# Nanobody replacements against ThiS

The target is thiamine biosynthesis protein ThiS from Nitrospirota.

Target sequence: MDIIITINGKSQNIKEGNTLMSLLKFLDINPGRVAVEYNREIIDKGQYDSVRLKENDNLEIITFVGGGNV

Starting nanobody, numbered sequentially along its chain: AVQLQASGGGFVQPGGSLRLSCAASGFTLSDYHTGWFRQAPGKEREFVSYIFRSGGNRYYEDSVKGRFTISRDNSKNTVYLQMNSLRAEDTATYYCAAQNFRLSGKGQYLDEYWGQGTQVTVSS

Backbone model:
């Protein structure tokens, strides 16, 4: 079952049951190279596996690495 | 044309202050996470600070916390870096950037723009 969340201002369908960590892994994003604002709060990297994504969640992801694909 | 224009660098004594500005044209800055990186000669470019596109949260590299403040003025489409209590190790070329992570049909993609650098030199 899919849920709808917003990532960096764009709506996305993702499979229900994802954590923030599993989403980052699916997107091939190195968690050590980003910071995440989850529902307007910065989430510590140690919590990425504990945050379970829900319908209408909002994620804002910044990367510390410039240039090229992530 | 899309541009980021960084300015406000200069020569300053230790303990002094500078305010950097980065004006965007051709796009709306508040649609992007925006921030600052710096690079000293012979060193890798390092992250300094970001402001999330929401405007509510800011993120700082540990060595600048408490000394640097990032802000954004949406009416001027400009991001700022207020640098206080400057030290010799802050000497670098400072670059502003606007980034937004995007998904495509084949994966993920980093949409980014970079400004020209502005030189900050801290020396007694």
């Amino acid at each position: 079952m899919d849920i709808i969340i917003t990532i960096n201002g764009k709506s996305q369908n993702i499979k229900e049951g994802n954590t923030l960590m599993s989403l980052l892994k699916f997107l091939d994003i190195n968690p050590g190279r980003v910071a995440v604002e989850y529902n307007r709060e910065i989430i510590d990297k140690g919590q990425y596996d504990s945050v379970r994504l829900k319908e209408n969640d909002n994620l804002e992801i910044i990367t510390f690495v410039g240039g090229g694909n992530v | 044309a899309v541009q980021l224009q960084a300015s406000g660098g200069g020569f300053v004594q230790p303990g002094g202050s500078l305010r950097l500005s980065c004006a965007a044209s051709g796009f709306t800055l508040s649609d992007y996470h925006t921030g600052w990186f710096r690079q000293a000669p012979g060193k890798e470019r390092e992250f300094v600070s970001y402001i999330f596109r929401s405007g509510g949260n800011r993120y700082y590299e540990d060595s600048v916390k408490g000394r640097f403040t990032i802000s954004r003025d949406n009416s001027k489409n400009t991001v700022y870096l207020q640098m206080n209590s400057l030290r010799a190790e802050d000497t670098a070329t400072y670059y502003c950037a606007a980034q937004n992570f995007r998904l495509s049909g084949k994966g993920q993609y980093l949409d980014e723009y970079w400004g020209q650098g502005t030189q900050v030199t801290v020396s007694s």

All structures and binding outcomes here are computed predictions, and none comes from an assay.

## Y109S

According to the structural model, Y109S leaves binding essentially unaffected. In CDR3, Y109 only grazes target N69, and serine makes no lasting contact, so the ring appears dispensable. The starting design remains the parent, the best design so far and the basis for the next mutant.

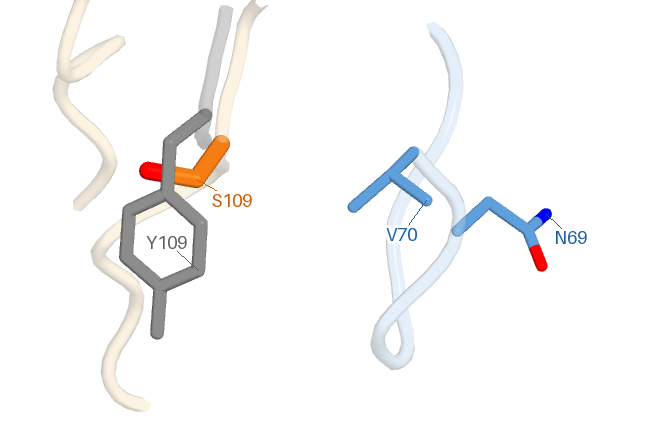
Y109S is shown near target N69 and V70, with the old side chain gray, the new one orange and target residues blue. Here and below, any dashes link polar atoms that lie close in one sampled model; a bond that most other predictions lack is treated as absent in the text.

## F52R

For F52R, the prediction is much weaker binding. F52 in CDR2 lies against target A35, V36, E37, I42, E60 and I62. The mutant cannot be placed reliably, so its contacts are unknown. Despite the nearby glutamates, this largely nonpolar patch probably suits a phenyl ring better than a buried charge. The parent stays.

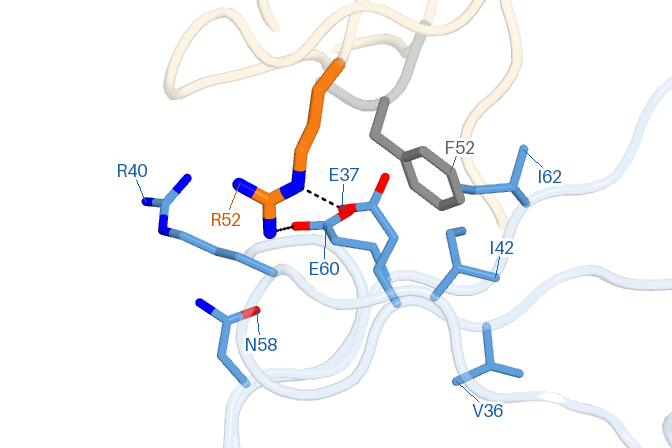
F52R is shown with target V36, E37, R40, I42, N58, E60 and I62.

## Y50T and Q99T

The predicted interaction between the target and the Y50T/Q99T mutant is about the same. CDR2 position 50 touches target I62 with either side chain. In CDR3, Q99 skims target T63, V65 and G66, whereas threonine rests against F64. Binder H33 trades hydrogen bonds to target N8 and the I61 backbone for one to E60, so gains and losses may cancel. Neither replacement is kept.

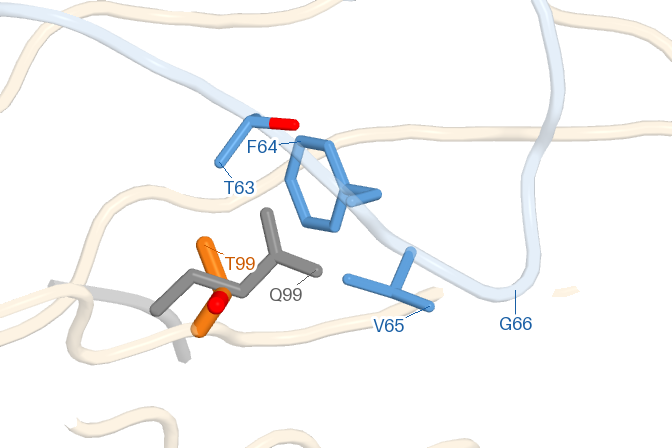
Q99T is shown with target T63, F64, V65 and G66.

## R53K

When R53K is introduced into the parent, predicted binding weakens. R53 in CDR2 contacts target N8 and forms a salt bridge with E60, while the mutant has no dependable bound model. Lysine keeps the charge, which suggests that arginine's reach or its broad hydrogen-bonding head matters too. R53 stays.

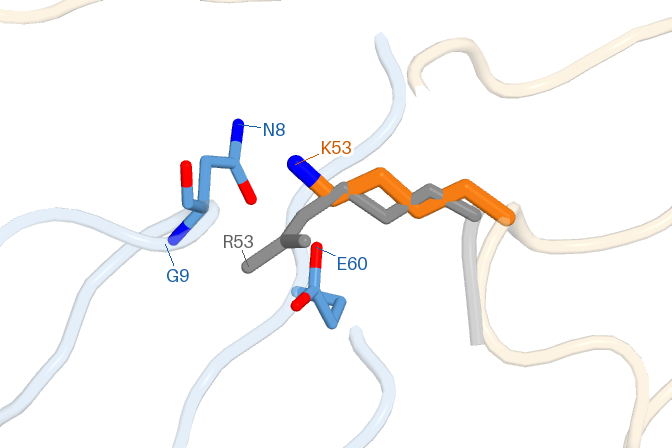
R53K is shown with target N8, G9 and E60.

## F52R and N57S

In the model, F52R with N57S greatly decreases binding. Alongside F52 in CDR2, N57 touches target I42 and hydrogen-bonds to E37 and the R40 backbone. The mutant's placement is too uncertain to show what survives. F52R alone causes a large predicted loss, so the effect of serine cannot be read. Both replacements are dropped.

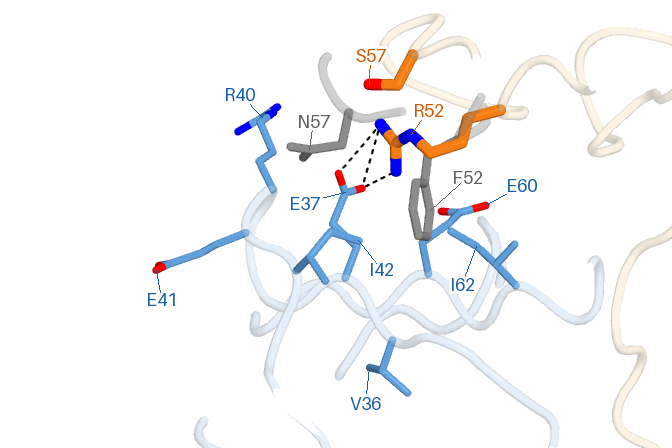
F52R and N57S are shown with target V36, E37, R40, E41, I42, E60 and I62.

## Y109I

The prediction for Y109I is no real change in binding. Isoleucine gives up tyrosine's glancing contact with target N69, and binder L110 leaves target T63. With serine and isoleucine both tolerated, position 109 appears to contribute little. The parent is unchanged.

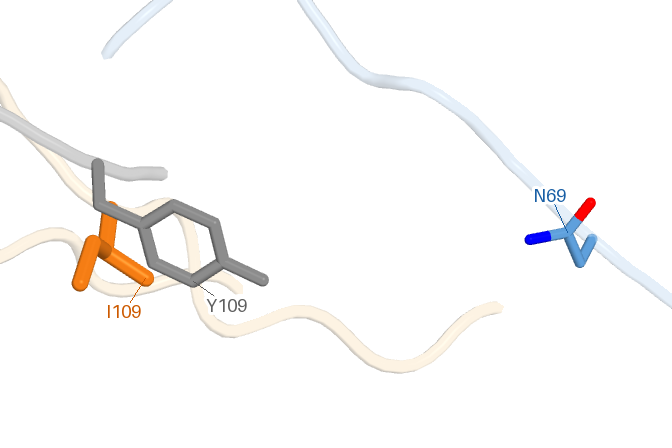
Y109I is shown with target N69.

## Q99E and F101L

The modelled interaction benefits from Q99E and F101L together. Where Q99 makes only marginal contact, E99 sits against target I62 and T63, hydrogen-bonding to the T63 side chain and the backbone of T63 and F64. A carboxylate accepts hydrogen bonds through both oxygens, which plausibly suits this run of donors.

Also in CDR3, L101 keeps the backbone hydrogen bond that F101 makes to target N8, still touches target I29, and exchanges V70 for T63. Binder Y50 gains contact with target F64 as binder Y59 loses it. The gain cannot be divided between the two replacements, and this mutant becomes the parent.

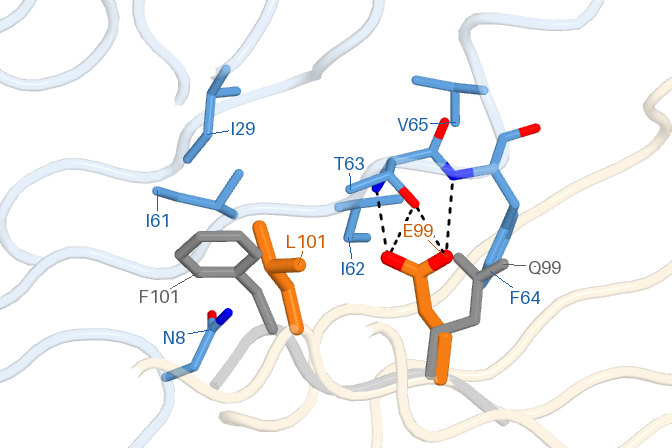
Q99E and F101L are shown with target N8, I29, I61, I62, T63, F64 and V65.

## L103V

With L103V in the parent, computed binding is essentially unchanged. Both side chains at this CDR3 position meet target I7, Q12 and L27, and the binder backbone keeps its hydrogen bond to Q12. The smaller aliphatic residue seems sufficient but offers no advantage, so L103 stays.

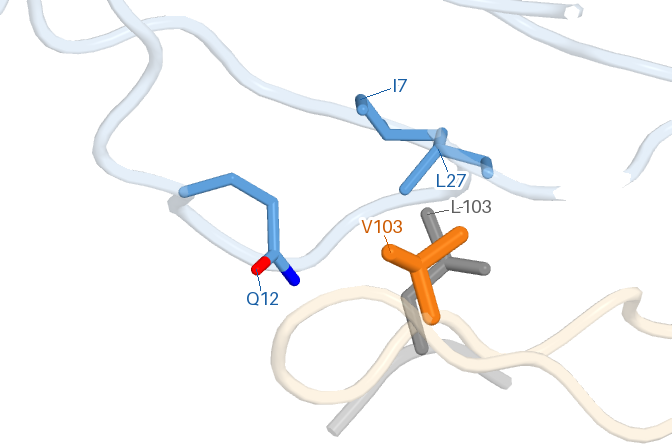
L103V is shown with target I7, Q12 and L27.

## Y50T and I51V

According to the model, Y50T with I51V decreases binding. T50 still touches target I62 and F64, and its CDR2 neighbour at 51 loses only a faint contact with I62. These contacts do not explain the loss. Y50T also appears in a neutral pair on the earlier parent, so neither replacement can be singled out. Neither is kept.

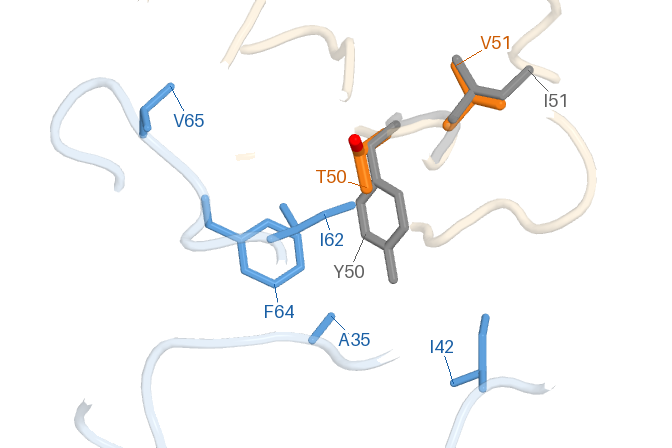
Y50T and I51V are shown with target A35, I42, I62, F64 and V65.

## G56Y

G56Y is predicted to enhance binding. Glycine at this CDR2 position has no stable contact, whereas tyrosine lies against target R40 and hydrogen-bonds to it. Aromatic rings pair well with arginine's flat guanidinium group, and the added surface probably helps. Binder H33 and R53 also gain contacts with target I61 and N8, respectively. This mutant becomes the parent.

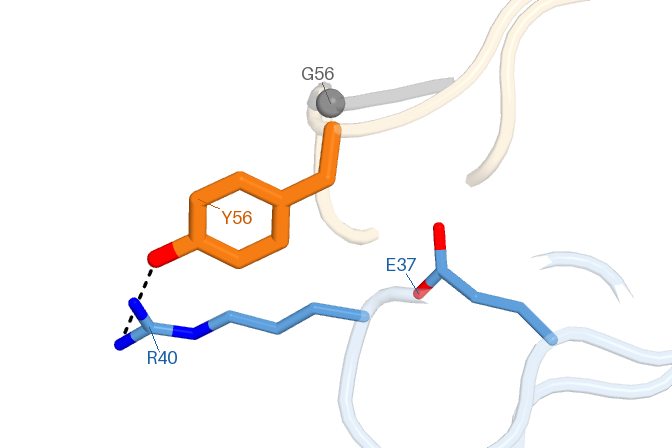
G56Y is shown with target E37 and R40.

## N100H

The predicted interaction suffers badly in the N100H mutant. N100 in CDR3 hydrogen-bonds to the backbone of target N8, while histidine touches N8 without making that bond. The bulkier ring probably cannot reproduce the amide's geometry, and a new bond from binder Q108 to the target D28 backbone does not compensate. N100 stays.

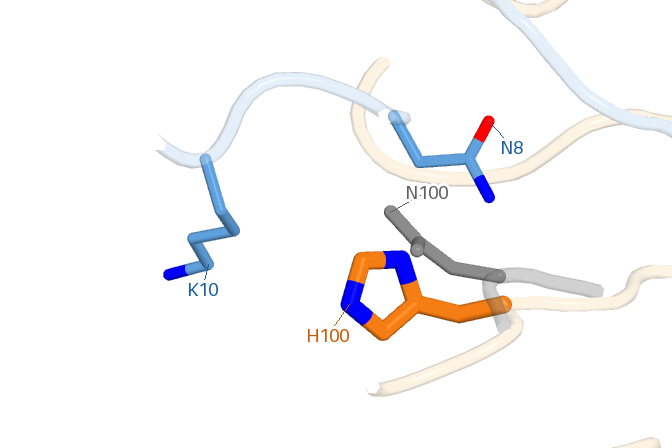
N100H is shown with target N8 and K10.

## E99G

When E99G enters the parent, modelled binding is greatly weakened. Glycine only brushes target F64 and loses the hydrogen bonds to T63 and F64. Binder N100 also loses its bond to target N8, suggesting that glutamate both grips the target and steadies CDR3. E99 stays, though this comparison does not measure its advantage over glutamine.

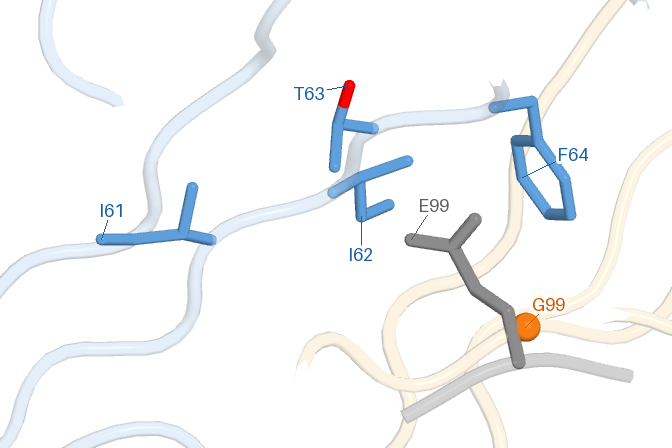
E99G is shown with target I61, I62, T63 and F64.

## G35H

The structural model shows binding largely unaffected by G35H. Glycine at this CDR1 position scarcely reaches target F64, while histidine contacts both I62 and F64. Binder Y50 loses F64, however, so histidine may simply redistribute packing on a surface that is already covered. The replacement is not kept.

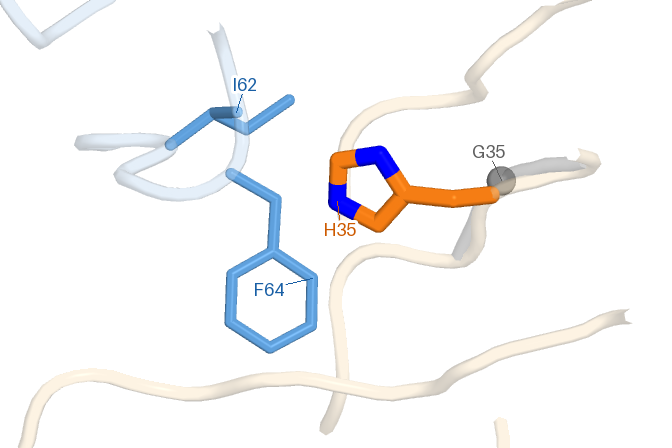
G35H is shown with target I62 and F64.

## Y56W

For Y56W, the predicted call is no appreciable change in binding. Tryptophan still rests against target R40 but lacks tyrosine's hydrogen bond. This suggests that aromatic contact matters more than the hydroxyl, although new contacts from binder S54 and N57 could mask a loss. Y56 stays.

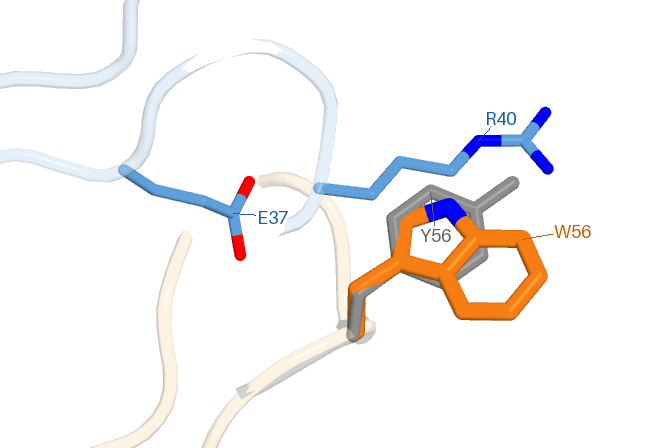
Y56W is shown with target E37 and R40.

## R53L

The computed interaction suffers with R53L. Leucine touches target N8 and E60, and its backbone hydrogen-bonds to E60, but the salt bridge is gone. Taken with R53K, this points to a need for both arginine's charge and its shape. The parent keeps R53.

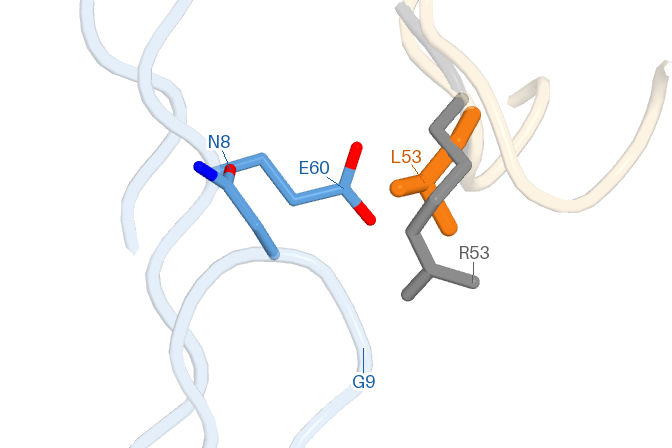
R53L is shown with target N8, G9 and E60.

## Y59L

When Y59L is introduced into the parent, predicted binding improves. Y59 in CDR2 has no persistent target contact in this parent, whereas leucine settles against target F64. Binder framework residue F47 also meets F64, and binder E99 adds a hydrogen bond to the target V65 backbone. The smaller, branched side chain may let this target loop seat more closely. The replacement is kept.

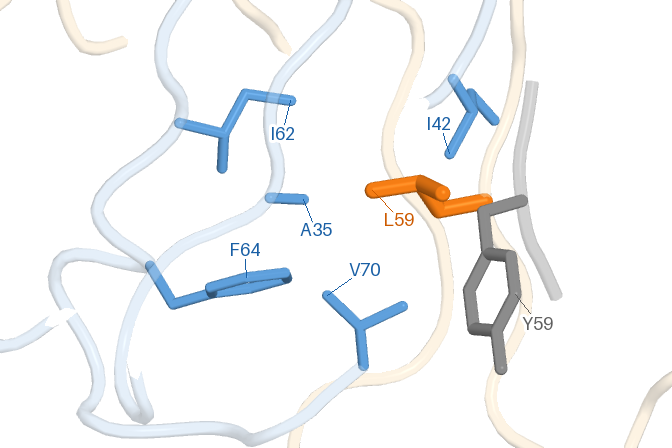
Y59L is shown with target A35, I42, I62, F64 and V70.

## G56Y, Y59L, Q99E and F101L together

The best design overall carries these four replacements and has a confidently modelled interface. Its predicted binding is far better than that of the starting design.

Final sequence: AVQLQASGGGFVQPGGSLRLSCAASGFTLSDYHTGWFRQAPGKEREFVSYIFRSGYNRLYEDSVKGRFTISRDNSKNTVYLQMNSLRAEDTATYYCAAENLRLSGKGQYLDEYWGQGTQVTVSS

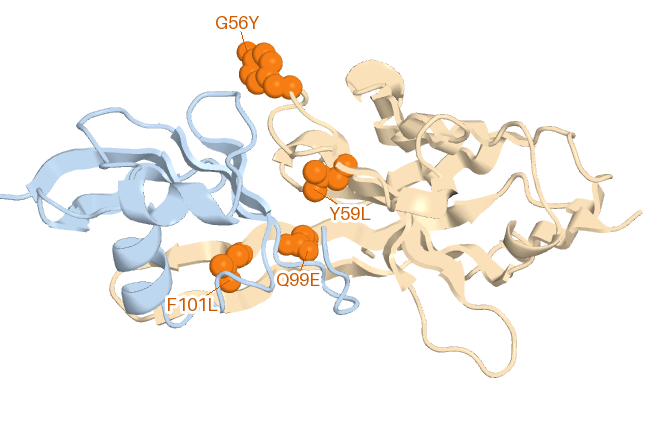
The final complex is shown with the target pale blue, the binder pale orange and the side chains from G56Y, Y59L, Q99E and F101L as orange spheres.

The predictions favor a hydrophobic centre over target I62 and F64. Binder F52 covers the patch around I62, Y50 spans both residues, and leucine at 59 joins F37 and F47 around F64. Binder L101 and L103 add aliphatic contacts near target I29 and L27, with valine tolerated at 103.

Around that centre, they favor closely matched partners: glutamate at binder position 99 for the target T63–V65 backbone, asparagine at 100 for the target N8 backbone, arginine at 53 for target E60, and an aromatic ring at 56 for target R40.

The models argue most strongly against arginine at binder position 52, glycine at 99 and histidine at 100, and also disfavor lysine or leucine at 53 and the Y50T/I51V pair. The replacements tried at 35 and 109 bring no predicted gain.